# Design review: a minibinder against a DUF177 protein

The target was a DUF177 domain-containing protein from Bacteroidota, possibly a single domain of it. Its binding site combined an acidic loop, a tryptophan-containing hydrophobic patch, loops offering backbone hydrogen bonds, and a leucine-rich C-terminal helix.

Target sequence: MLATDSRFTILFSDVDGRSGAYSRSVGGVFFTDRESWGVHDASFGVEVEGRCEGHKYEFTVRLEGSVVLECDRCLQPMDLPMEFEGVLKVERRAGLTDSFDGEEWTMGDSSEGVDIAPYIRESVYLSLPMRHYHGMEGTLEEDCNPEMLARLGGEAVEGEGKLGELFTEELAEARRKLLGQ

The starting binder had 72 residues, forming two helices joined by a loop.

Starting sequence: NKRRRRRRRRLLRIMKFLKSQMRRIERRLENFLYMKERGQPIDKALVEKLFDKYEKFRAKYLYFKKKYEKAQ

The two are predicted to dock like this:
């Protein structure tokens, strides 16, 4: 296994003609674009089982760990336990274009390995819940910060708001009103 | 084909998630506007963070929206 802070490369030679097993811990630096997904931090144990049949490889990837999100209610950090299991299929042959659709990866045979970090990152991001709040499964209701709720004016009401589907001008006006610009 | 449909479904899922995060922030900002209209104090540092977070989600949403439209 060839690994850096943001890569998880599996050598095809370590899988050819046999099954291989790999494990590694990954942290926040591994999730290089996490801020764009609202993820403040992440910590996962990663287990990978690889097998090969001809020029086709299957990597069973298991993730177990947690992410730090912002609670929808109080906006304070929330540790959310997460698990994932999936299969990444790689076809490796001369003449194939490097192409990944989130589940299947095709590539030419010039590379000695495949970096499965993009698969791992996407698997985590696609597993994130639409709603995340203290009191959901795996979290504690009592961790919701009442002082922050008071500063926020209570909980936001679900439903369609006036700022929904905003044009840039309406958002800029809201910013000016709230921040005094 | 099968790979094209998978990619389009994944893009839609991504867009739905990002949109849901934007709507949560929008409603929170609306609550702050309501508070300000009533003379209640506003935590400007928190408001600034919400706008920054909103812009990051919006940029990512627009990026994936363009990819989805090209996959038509």

All structures were modelled, and whether a replacement strengthened, weakened or maintained binding was computed rather than measured. Each step altered the current lead, and its replacements were kept only if predicted affinity increased.

## The central loops and their flanks

Step 1 introduced F17Y and Q21R, and predicted affinity increased. Binder Y17 kept the ring contacts with target W37, L128, P129 and M130 and added a hydrogen bond to the W37 backbone. Binder R21 preserved glutamine's hydrogen bonds to target H132 and the M130 backbone, while its charge allowed a salt bridge with target D72. Either addition may have helped, and both replacements were carried forward.

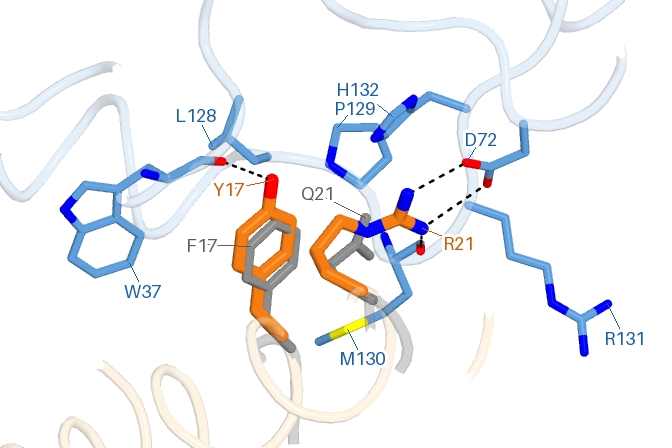
F17Y and Q21R near target W37, D72, M130 and H132, with old side chains gray, new ones orange and target residues blue. Dashes in these pictures mark polar contacts in a single prediction; the discussion ignores those that don't recur across predictions.

Step 2 tried R28F, D43E and F51W, leaving predicted affinity about the same. Binder F28 exchanged arginine's hydrogen bonds to the backbones of target D72, R73 and G154 for nonpolar contact with target L75, perhaps an even trade. Binder E43 kept the salt bridge to target R151, and W51 stayed against the target's C-terminal helix.

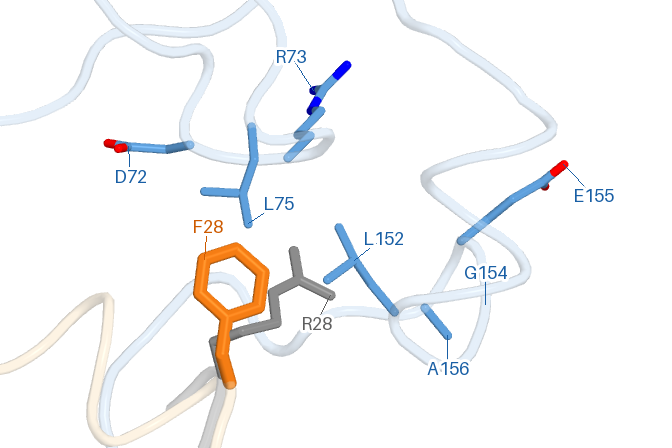
R28F near target D72, R73, L75 and L152.

With R27A, R28H and K49Y in step 3, predicted affinity increased. Binder A27 gave up a salt bridge to target E158, which binder R24 took over. Binder H28 kept a hydrogen bond to the target D72 backbone, and Y49 hydrogen-bonded to target E70, where lysine had made no lasting contact. Shorter side chains at 27 and 28 may have let the neighbouring target loop settle closer. All three replacements entered the current lead, their contributions unresolved.

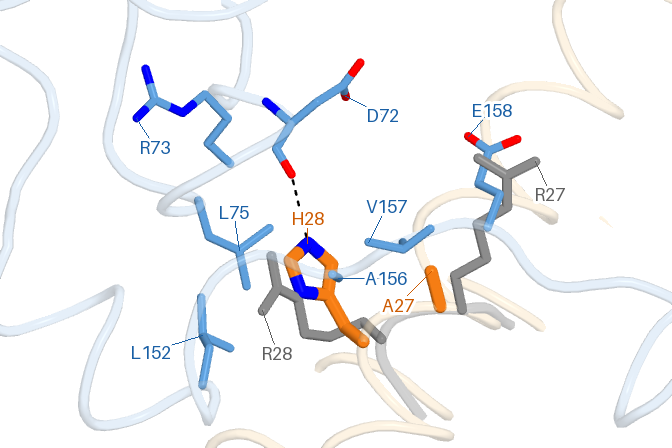
R28H and R27A near target D72, A156 and E158.

Step 4 combined R24H, E30D, E48I and E55I with no clear change in predicted affinity. Binder H24 still reached target D72 but lost target A156 and E158. Binder I48 swapped a salt bridge with target R175 for contact with L179, while binder D30 met target L163. Gains and losses may have cancelled.

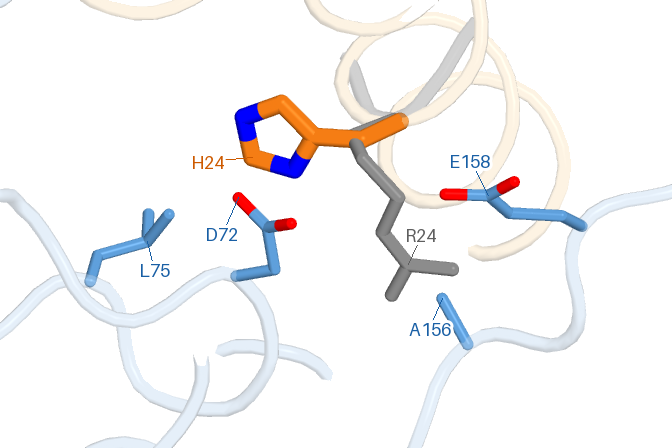
R24H near target D72, A156 and E158.

Step 5, comprising K16I, R23Y, D43E and K60N, also left predicted affinity level. The replacements mostly kept their target partners: I16 lay against M130, E43 paired with R151, and N60 stayed on S36, adding a hydrogen bond to its backbone. Binder Y23 traded a salt bridge with target E158 for a hydrogen bond to E165.

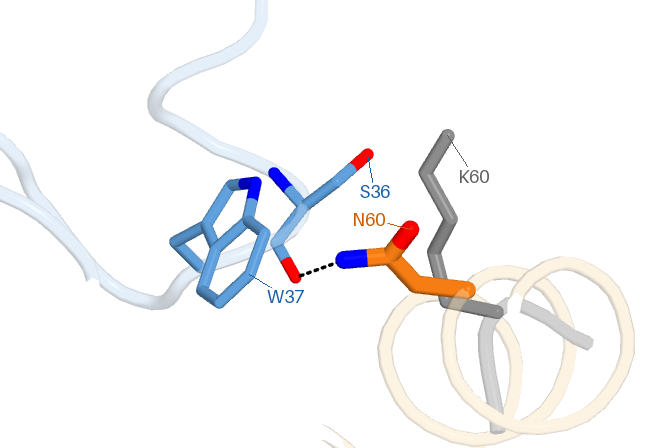
K60N near target S36 and W37.

## The C-terminal helix and surrounding patches

After L29F, M35V and K53R in step 6, predicted affinity was essentially unchanged. Binder L29 had only grazed target L178, whereas the larger phenylalanine lay against target L171, R175 and L178. Binder V35 and R53 kept their previous contacts. The added hydrophobic contact brought no evident benefit in this combination.

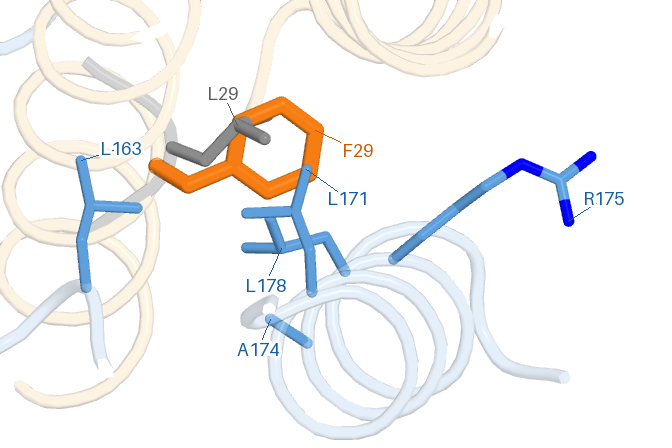
L29F near target L171, R175 and L178.

Step 7 made L18K, L33F, L50F and Y54N, and predicted affinity decreased sharply. The binder adopted a different pose. Its position 33 lost target A174, K177 and L178, position 54 left target L171, and position 50 moved from target L75 to W37, E122 and L126. Enlarging two leucines, removing a ring and adding a charge probably disrupted the hydrophobic face, though no single replacement could be blamed.

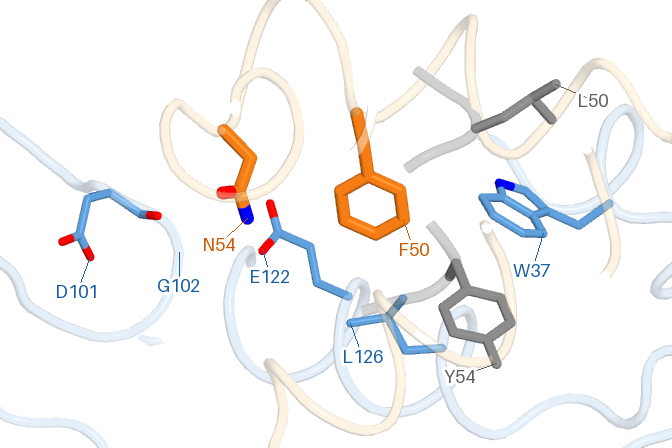
L50F and Y54N near target W37, D101, E122 and L126, with the old binder overlaid on the new pose.

R10D, R21Q and F51Y followed in step 8, and predicted affinity held steady. Binder D10 lost salt bridges to target E103 and E122, but binder R7 paired with target D101 and E122, possibly compensating. Binder Q21 lost the bridge to target D72 yet kept the M130 and H132 hydrogen bonds, suggesting that the bridge was dispensable here. Binder Y51 hydrogen-bonded to the backbones of target L171 and R175.

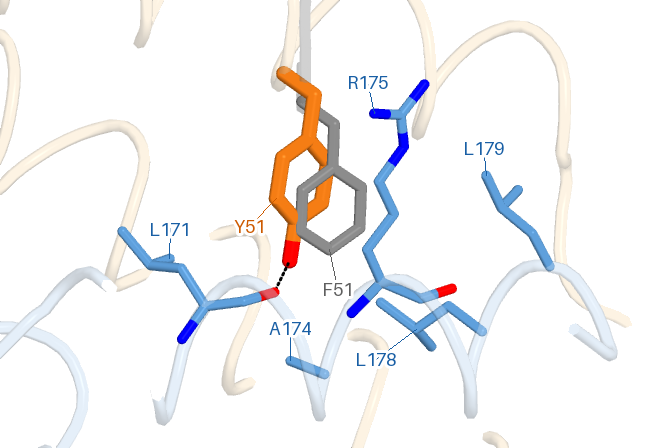
F51Y near target L171, A174, R175 and L178.

Step 9 tested L18F, K44R and L46E without appreciably moving predicted affinity. Binder F18 gained contact with target W37, and R44 added a hydrogen bond to the target L179 backbone. Binder position 46 shifted from target L152 to L75 and M148, where a charge beside nonpolar residues may have offset those gains.

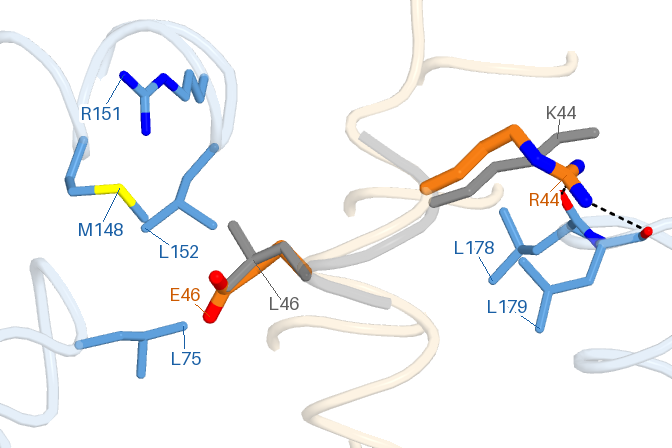
L46E and K44R near target L75, M148, L152 and L179.

## The target's M130–H132 segment and outlying contacts

Step 10 brought R21H, K36Y, Y49N and Y54I, and predicted affinity decreased. The shorter binder H21 still bonded to target H132 but no longer reached D72 or the M130 backbone. Binder N49 lost target E70, and I54 lost target L171. Closer contact of binder Y36 with target K177 and L178 apparently could not make up for these losses.

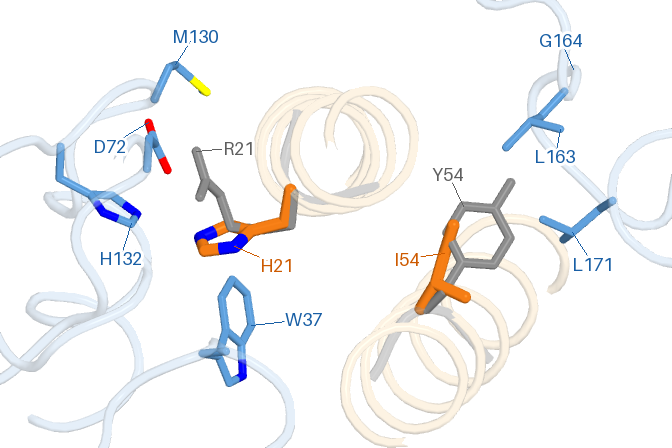
R21H and Y54I near target D72, M130, H132 and L171.

R21P, E30M, F32Y and E55D, made in step 11, produced a large decrease in predicted affinity. Binder P21 lost all of arginine's contacts with target D72, M130 and H132. Proline also lacks the amide hydrogen needed within a helix, making it the likeliest cause, although it was not tested alone. New bonds from binder Y32 to the target R151 backbone and from D55 to target R175 did not rescue the design.

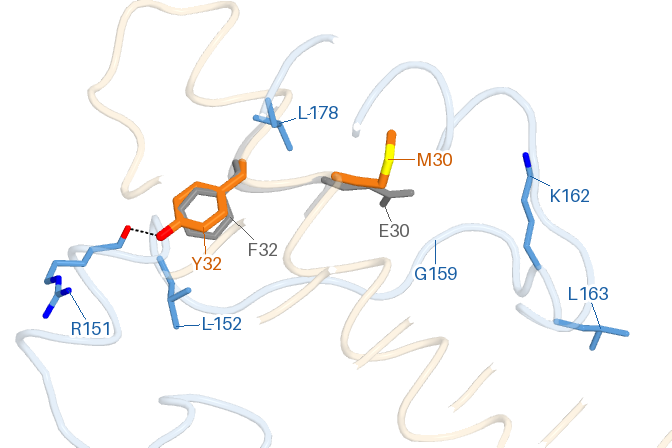
F32Y and E30M near target R151, L152, L163 and L178.

## The target's W37 patch and the interface rim

In step 12, I14L, L18V, E30Y and E55I increased predicted affinity. Binder L14 kept target W37 and L126 and also reached E122 and Y125. Binder V18 met target W37, whereas leucine had merely brushed S36. Binder Y30 and I55 made little or no contact, so a better fit around the tryptophan was the plausible explanation. Touching it from position 18 had not sufficed in step 9, however. All four replacements joined the current lead.

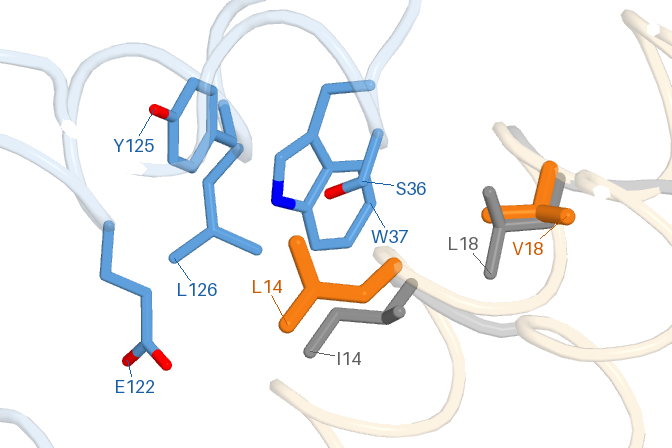
I14L and L18V near target W37, E122, Y125 and L126.

Step 13 applied R24K, D43N and L46A, and predicted affinity stayed similar. Binder K24 kept target D72 and A156 but lost the E158 salt bridge. Binder N43 lost target R151, and A46 lost target M148 and L152. The contacts did not explain why this cost so little.

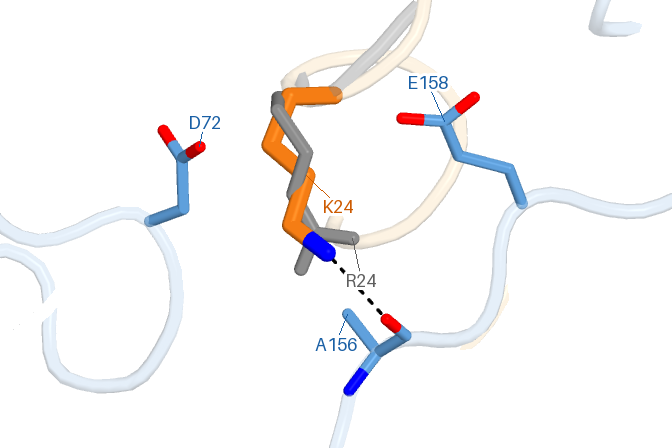
R24K near target D72, A156 and E158.

Y49R and F51K in step 14 made little difference to predicted affinity. Binder R49 released target E70, and K51 touched only target L179 in place of the ring's broad contact with L171, A174, R175 and L178. Neither aromatic residue therefore appeared essential.

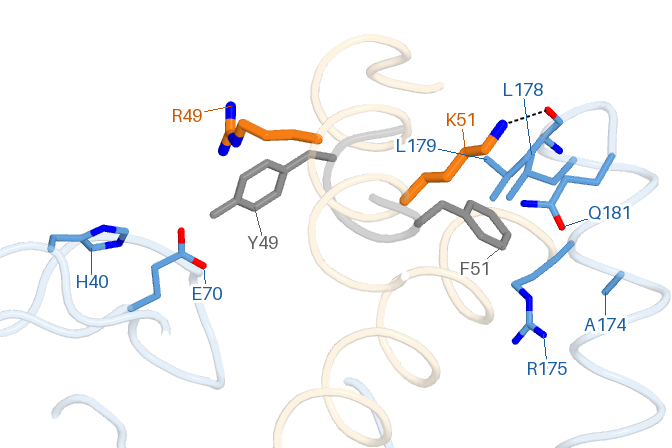
F51K and Y49R near target E70, R175, L178 and L179.

Step 15 introduced E26I, Y30F and E48K, and predicted affinity remained comparable. Binder position 26 moved from target L163 to G164–L166, and F30 also met target L166. Binder K48 sat near the like charge of target R175, which may have cancelled any benefit.

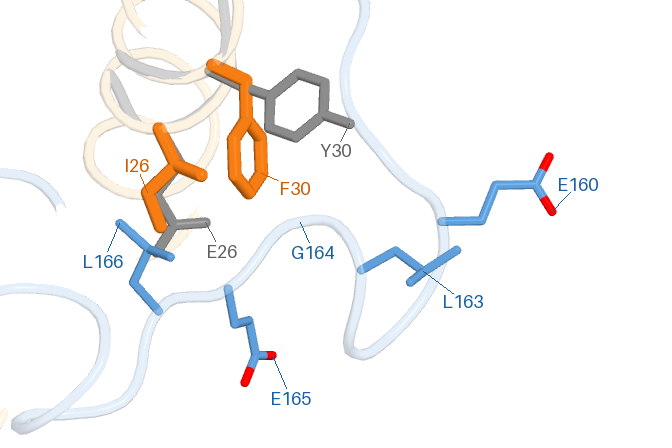
E26I and Y30F near target L163, G164, E165 and L166.

## The whole interface

The best design came from step 12 and carried I14L, F17Y, L18V, Q21R, R27A, R28H, E30Y, K49Y and E55I. Its predicted affinity was far higher than that of the start, and its interface was modelled with confidence.

Final sequence: NKRRRRRRRRLLRLMKYVKSRMRRIEAHLYNFLYMKERGQPIDKALVEYLFDKYIKFRAKYLYFKKKYEKAQ

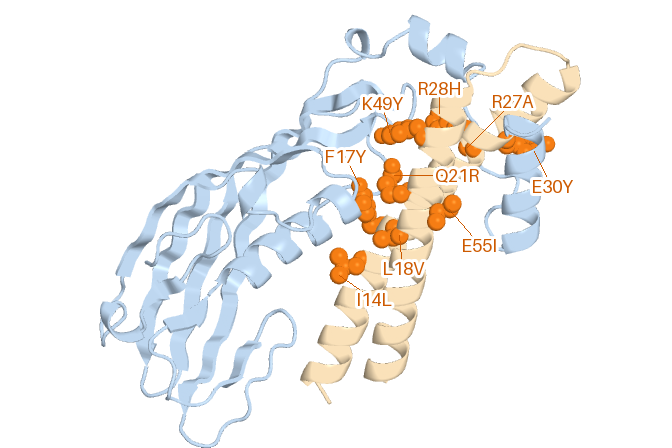
The final complex, with the target pale blue, the binder pale orange and side chains differing from the start as orange spheres.

The predictions favored aliphatic side chains at binder positions 14 and 18 against target W37, tyrosine at 17 along target L128–H132, and a long hydrogen-bond donor at 21, arginine or glutamine, reaching both target H132 and the M130 backbone. They also favored compact residues at 27 and 28 beside target A156. The binder's N-terminal arginines complemented target D101, E103 and E104, while binder L33, L50 and Y54 covered target L178, L75 and L171, respectively. Binder positions 43, 46 and 51 tolerated varied chemistry.

The predictions argued against proline or histidine at 21, removing the ring at 54, and combining bulkier residues at 33 and 50 with lysine at 18. Because replacements always came in groups, each of these preferences remained an inference.